# Nanobody interface variants against a PTS subunit IIB

The target is the PTS mannose/fructose/sorbose transporter subunit IIB from Holdemania massiliensis.

Target sequence: MKITMARIDNRLLHGIVIAQYLPQADCQRIMVIDDEVANNPKKKEMMMFAKPDGYAASIIPLAKALENFKNSKYEGQRIFILAKTPQVFSALLEIGVPIPELIIGATDRLNEGIKLSNRAYISEEEADVCRHIQQLGTRIIVQHAPSVTPVDLSKIIH

Starting nanobody, numbered sequentially along the chain: EVQLVESGGGLVQAGGFLRLSCELRGSTINLLFMAWFRQAPGKEREFVAGMTRKTHYAEFVKGRFTISRDNAKSTVYLQMSSLKPEDTAIYFCARAYYVSGRWSEEYALYWGRGTQVTVSS

Predicted structure:
């Protein structure tokens, strides 16, 4: 099992992700980890409809993702993970799911907190989670779209 | 393997004090994502106090309990004062995240075995 791409995106599976990141993700499964979407049948159905053919998909709550990884459900798969918050990736790392790199693309928080880019802001608490993720060995970059030059988070926060 | 070991529970009279301890053993992990939950008989487990960079408290314990940490000992504490019979429960230490403005057991990765607190009238 391998996490080939991990991205924080407040819209989860949407245009930029589908058109620009997914083609380079080298993945078999798209995994959206989000309690709100996973527990809302209409939002879940809409997001599943947006999925391109040829990919397996999971739209699941965090607790279910943690259970499934602990039980080796995704053995042998290459997975692109999308979530809205860094806590999701921190939790996965702590149970032993290796994540080489995390992309901070876009956040619901805008114009308050710590500015990472024009599209991404984090709170002090989220910054602490990101520092923890880095300490666990994950490189964090800030990048809205693949055409944008990535900025290593370590250049923005310490 | 991560382990959480609670201690410090016991029997105390109403108005009394206890300090619970939770030692974090295993891999190197910071103490910024730790919480105390409790469960009274026949009730659901509920959030008591949590620690990120800030401290967080359930309303029913605000002003009576204090969460703290000792990084050198890898230990989180819950200092309980002005104890009431209603505080009688098993208290659990958890490695848990504060997500979307709340603490819930759904975001807990690891649990201790719990320590009994009994407050007599």
């Amino acid at each position: 099992m391998k996490i080939t791409m991990a991205r924080i995106d407040n819209r989860l599976l949407h245009g930029i992700v589908i058109a620009q990141y997914l083609p380079q993700a080298d993945c078999q499964r798209i995994m959206v980890i989000d309690d709100e979407v996973a527990n809302n049948p209409k939002k879940k159905e809409m997001m599943m409809f947006a999925k391109p053919d040829g990919y397996a998909a999971s739209i699941i709550p965090l607790a279910k993702a943690l259970e499934n990884f602990k039980n080796s459900k995704y053995e042998g798969q290459r997975i692109f993970i999308l979530a809205k918050t860094p806590q999701v990736f921190s939790a996965l790392l702590e149970i032993g799911v290796p994540i080489p790199e995390l992309i901070i693309g876009a956040t619901d928080r805008l114009n308050e907190g710590i500015k990472l880019s024009n599209r991404a802001y984090i709170s002090e608490e989220e910054a602490d989670v990101c520092r923890h993720i880095q300490q666990l060995g994950t490189r964090i970059i800030v990048q809205h779209a693949p055409s944008v030059t990535p900025v290593d988070l370590s250049k923005i926060i310490h | 393997e991560v382990q959480l070991v609670e201690s410090g529970g016991g029997l105390v009279q109403a108005g009394g004090f206890l300090r619970l301890s939770c030692e974090l053993r295993g891999s190197t992990i910071n103490l910024l994502f730790m919480a105390w939950f409790r469960q009274a008989p026949g009730k659901e487990r509920e959030f008591v106090a949590g620690m990120t960079r800030k401290t967080h408290y359930a309303e029913f314990v605000k002003g009576r309990f204090t969460i703290s940490r000792d990084n050198a000992k890898s230990t989180v504490y819950l200092q309980m004062s002005s104890l009431k019979p209603e505080d009688t429960a098993i208290y659990f230490c958890a490695r848990a995240y504060y997500v979307s403005g709340r603490w819930s057991e759904e975001y807990a990765l690891y649990w201790g075995r719990g320590t009994q607190v009994t407050v007599s009238s």

Every structure and binding outcome here is predicted by modeling rather than measured.

## CDR3 near target Glu94

The first variant pairs R95K with Y98E, and predicted binding is reduced relative to the starting design, the initial reference. Lys95 keeps the salt bridge that Arg95 makes with target Glu94. Glu98 lacks the backbone hydrogen bond from Tyr98 to target Gln87 and places a negative charge near target Glu125. Repulsion may contribute, but the two swaps are not separated.

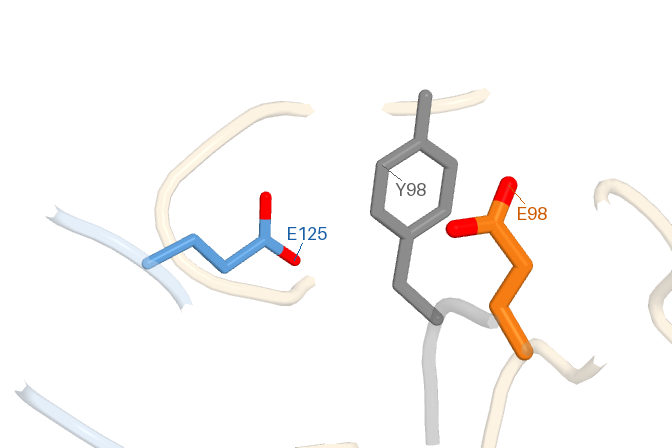
Y98E beside target Glu125, with the old side chain gray, the new one orange and target residues blue. The close-ups each come from a single predicted structure, whose polar contacts are dashed; only those that persist from model to model count as bonds in the text.

R95Q alone is strongly disfavored by the calculation. Neutral glutamine cannot reproduce the salt bridge to target Glu94, and the nanobody has no reliable placement, suggesting that this charge pair helps anchor CDR3.

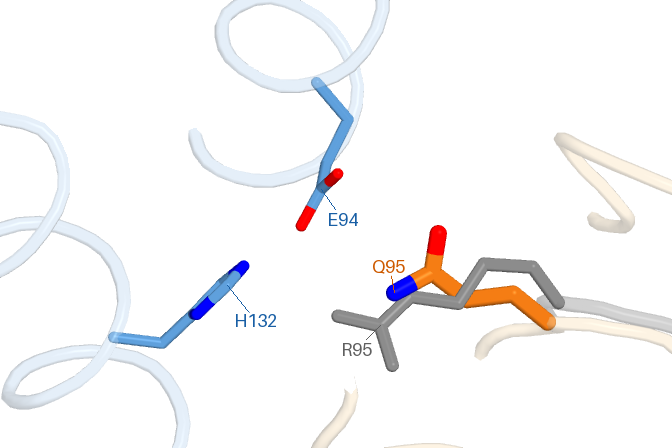
R95Q with target Glu94 and His132.

## CDR1 and CDR3 along the target helices

The CDR1 swap F33H is predicted to be beneficial and becomes the reference. Phe33 lies against target Val129 and His132, whereas His33 retains only Val129. Binder Asn30 loses its hydrogen bond to His132, and binder Arg53 shifts its packing from target Asp128 to Glu125. A smaller, more polar ring may suit this acidic neighborhood, though the contacts do not clearly explain the gain.

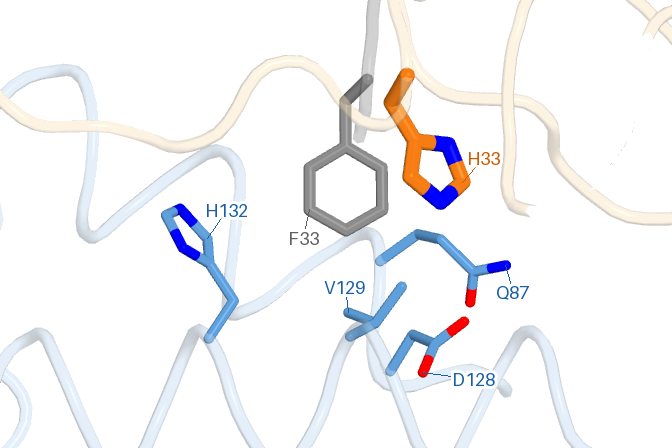
F33H with target Gln87, Asp128, Val129 and His132.

With N30S and L109K, predicted binding is greatly reduced, and the modeled arrangement is uncertain. Asn30 only grazes target His132 and Gln135, while Leu109 in CDR3 rests on target Ala91 and Glu94 and hydrogen-bonds through its backbone to Lys70. Lysine may fit that partly nonpolar site poorly, but neither swap is tested alone.

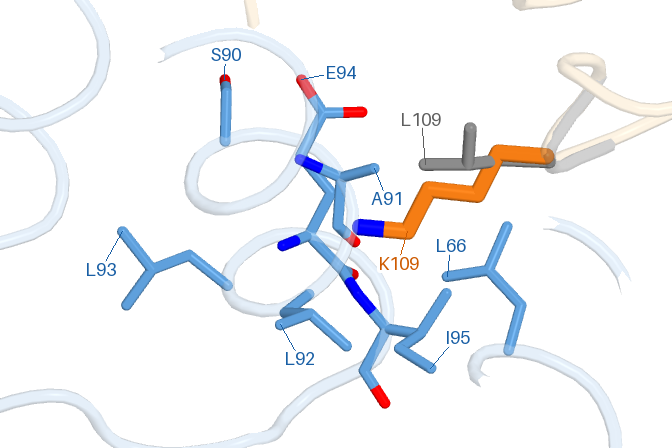
L109K overlaid on the earlier design's pose, with target Leu66 and Ser90 through Ile95.

## CDR2 and neighboring loops

K54N is favored by the calculation and is carried forward. The salt bridge from Lys54 to target Glu125 becomes a hydrogen bond from Asn54. Binder Thr52 also gains a hydrogen bond to Glu125, and Arg102 in CDR3 gains a salt bridge to target Asp35. The shorter side chain may let the loops settle more favorably, offsetting the lost charge pair.

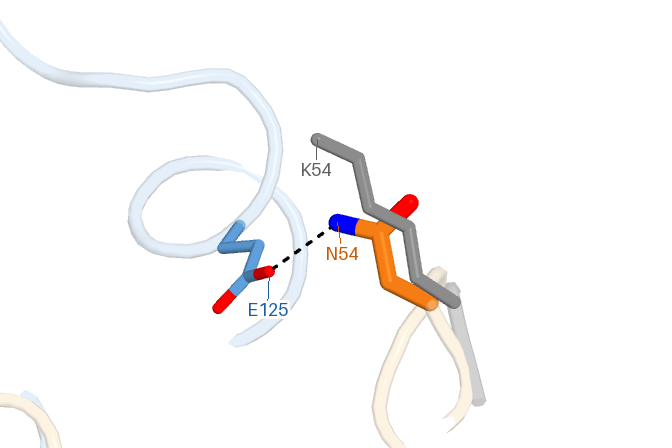
K54N beside target Glu125.

T52Y combined with R95K is predicted to be strongly deleterious, leaving no dependable pose. In the reference, Thr52 touches and hydrogen-bonds to target Glu125, while Arg95 engages target Glu94 and His132. Tyrosine may crowd the first site, and lysine has less hydrogen-bonding reach at the second. Their separate effects are unknown.

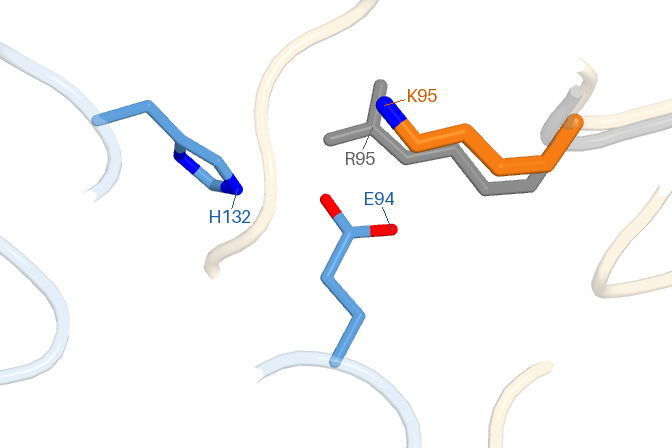
R95K with target Glu94 and His132.

Predicted binding falls sharply with A96L in CDR3. Neither residue contacts the target consistently, yet binder His33, Arg53 and Asn54 lose interactions with target Val129, Glu124 and Glu125, respectively. Binder Tyr97 gains contact with target Leu62. The added bulk probably acts indirectly, by displacing the loops.

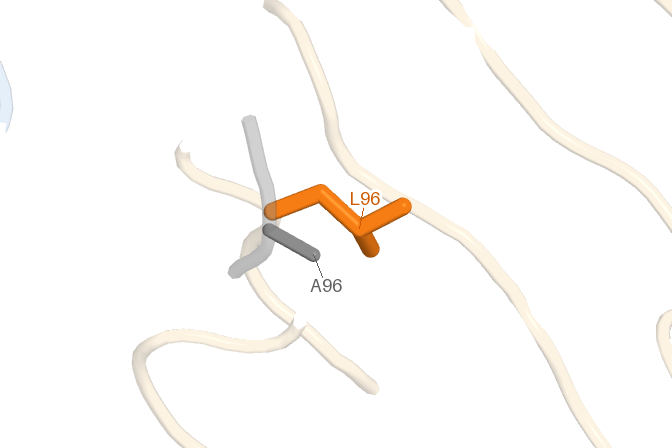
A96L, with no target residue near enough to be drawn.

The calculation strongly disfavors L32F together with Y97R and cannot place this variant with confidence. In the reference, Leu32 in CDR1 leans on target Asp128. Tyr97 covers target Gln87, Ser90, Ala91 and Glu94, hydrogen-bonding to Ser90 and Glu94. Arginine is unlikely to reproduce that fit of ring and hydroxyl, although the larger Phe32 may also interfere.

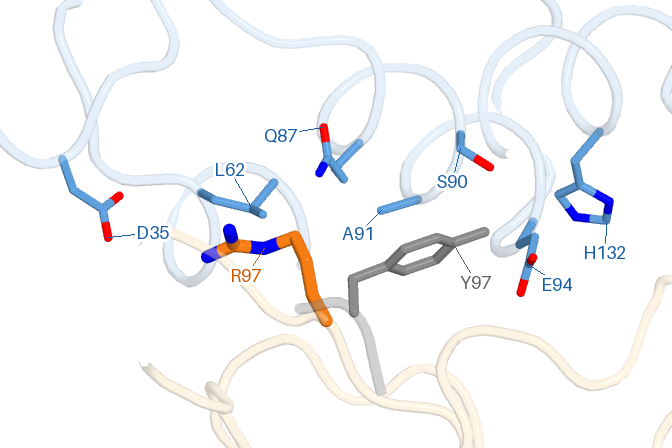
Y97R superposed on the earlier design's pose, with target Asp35, Leu62, Gln87, Ser90, Ala91, Glu94 and His132.

## The end of CDR3

L109T is predicted to be highly deleterious. Leu109 spans target Leu66, Ala91 and Glu94, but threonine reaches only Ala91. Packing against Glu94 also passes from binder Tyr97 to Tyr110. The short, polar side chain appears to leave this site underfilled.

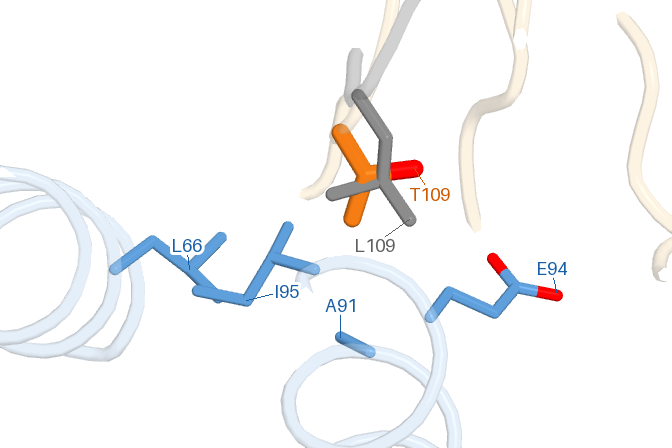
L109T with target Leu66, Ala91, Glu94 and Ile95.

For Y110E, predicted binding is again much reduced, with no trustworthy model of the complex. Tyr110 hydrogen-bonds to the backbone of target Glu94. Glutamate removes the ring and hydroxyl and would bring like charges together, either of which could explain the loss.

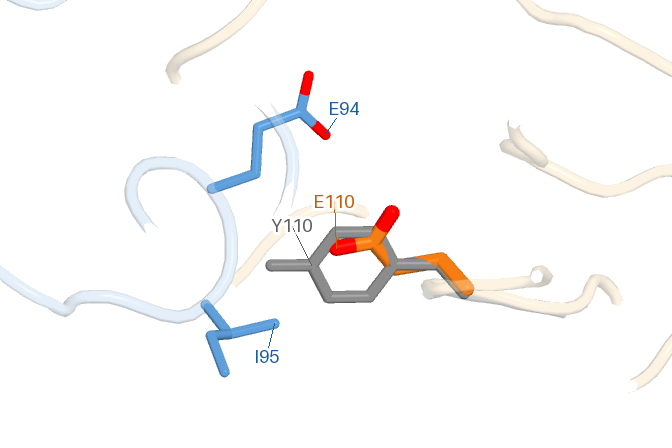
Y110E placed on the earlier design's pose, with target Glu94 and Ile95.

L109D is strongly disfavored by the calculation, and its binding geometry is unresolved. Aspartate would replace the leucine packing against target Leu66, Ala91 and Glu94 with a short acid near another acid. Together with the threonine result, this points to a need for nonpolar bulk.

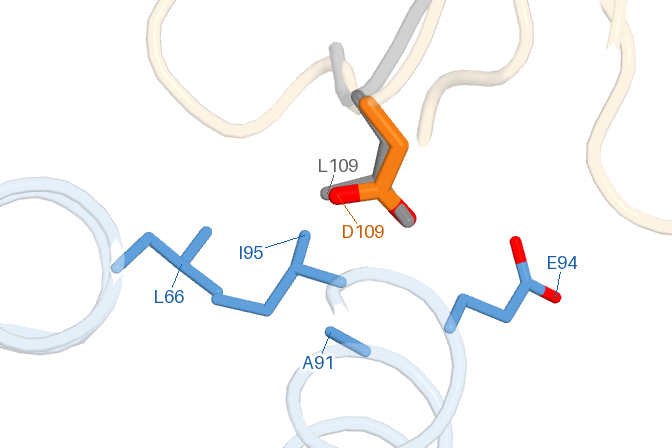
L109D overlaid on the earlier design's pose, with target Leu66, Ala91, Glu94 and Ile95.

## The acidic helix and the region around target Asp35

The CDR2 swap R53Q greatly reduces predicted binding. Arg53 lies along target Glu124 and Glu125 and forms salt bridges with Glu124 and Asp128, despite the nearby positive charge of target Arg131. Gln53 merely rests against Asp128, and binder Leu32, His33 and Tyr97 also lose packing. Attraction to the acids seems to outweigh any repulsion from Arg131.

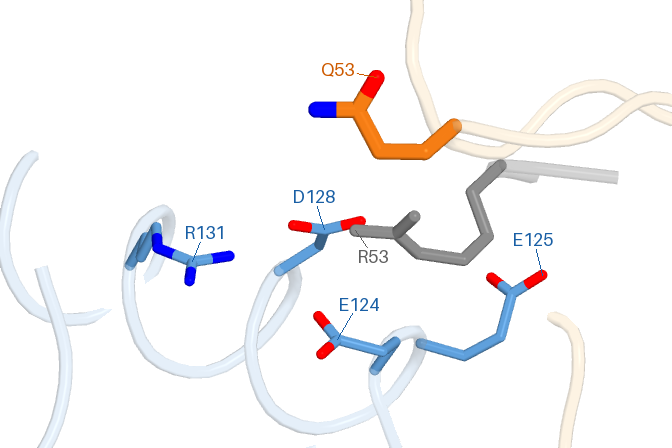
R53Q with target Glu124, Glu125, Asp128 and Arg131.

The CDR3 pair E106D and Y107F is predicted to be beneficial, and both swaps enter the reference. Asp106 sits against target Ala63, which Glu106 only brushes. Phe107 gives up the tyrosine's hydrogen bond to target Asp35 but packs against that residue while keeping contact with Leu62. A closer fit is plausible, though neither swap can be credited individually.

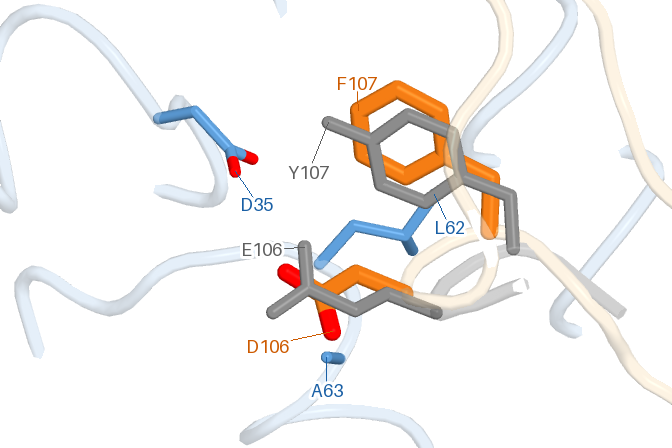
Y107F and E106D with target Asp35, Leu62 and Ala63.

D106P is predicted to be strongly deleterious. Proline makes only glancing contact with target Asp35 and Ala63. Binder Thr52 gains packing on target Glu125, but Arg102 loses its salt bridge to Asp35 and Leu109 its backbone hydrogen bond to target Lys70. The constrained proline backbone may distort CDR3.

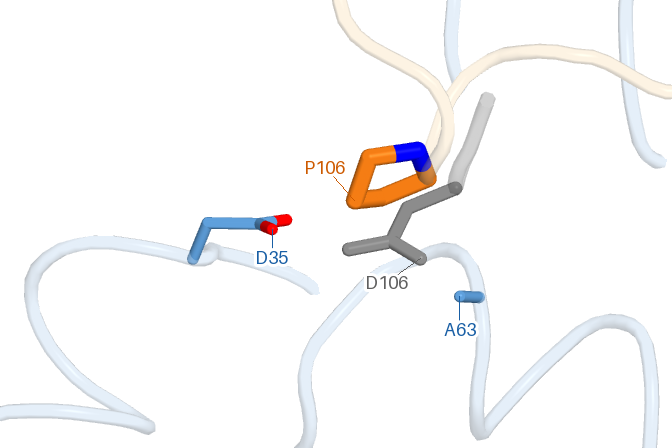
D106P with target Asp35 and Ala63.

With D106N, predicted binding is essentially unchanged, and the reference keeps aspartate. Asn106 has less contact with target Ala63, while binder Thr52 gains packing on target Glu125. Negative charge therefore seems dispensable here when size is preserved.

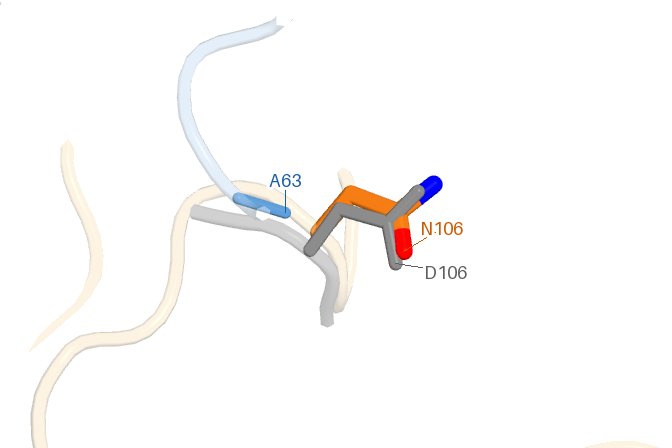
D106N beside target Ala63.

T52R with R102Y is heavily disfavored by the calculation and yields no convincing pose. The swaps replace Thr52, which hydrogen-bonds to target Glu125, and Arg102, which pairs with target Asp35. Arginine may be too large at position 52 despite the nearby acids, and tyrosine cannot form a salt bridge. Either could be responsible.

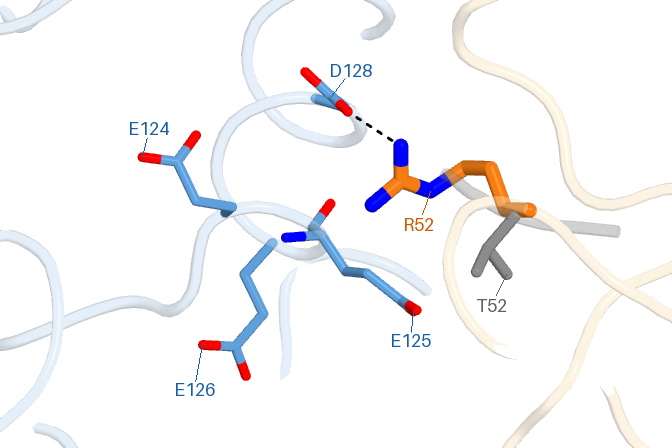
T52R with target Glu124, Glu125, Glu126 and Asp128.

## What the predictions favor

The best design carries F33H, K54N, E106D and Y107F. Its predicted binding is much improved over the start, and its interface is modeled with confidence.

Final sequence: EVQLVESGGGLVQAGGFLRLSCELRGSTINLLHMAWFRQAPGKEREFVAGMTRNTHYAEFVKGRFTISRDNAKSTVYLQMSSLKPEDTAIYFCARAYYVSGRWSEDFALYWGRGTQVTVSS

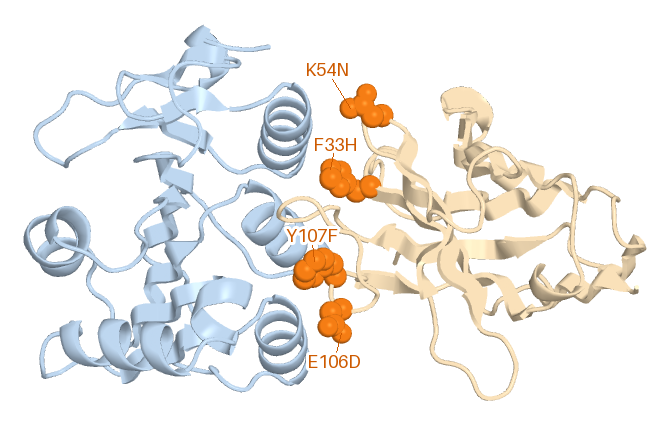
The final complex, with the target pale blue, the binder pale orange and side chains changed from the start as orange spheres.

The predictions favor arginines at binder positions 53 and 95, facing target Glu124, Asp128 and Glu94. Arg102 adds a salt bridge to target Asp35, although it is never varied alone. Target Glu125 is well served by small hydrogen-bonding residues, binder Thr52 and Asn54, and histidine is preferred to phenylalanine at position 33, against target Val129.

The target surface around Leu66, Ala91 and Glu94 favors leucine at binder position 109, with Tyr97 and Tyr110 supplying hydrogen bonds nearby. Phe107 fits against target Leu62, alongside aspartate or asparagine at position 106. The calculations argue against glutamine in place of Arg53 or Arg95, short polar residues at 109, glutamate at 110, leucine at 96 and proline at 106. Large residues at 52 are also suspect, though that evidence comes only from paired swaps.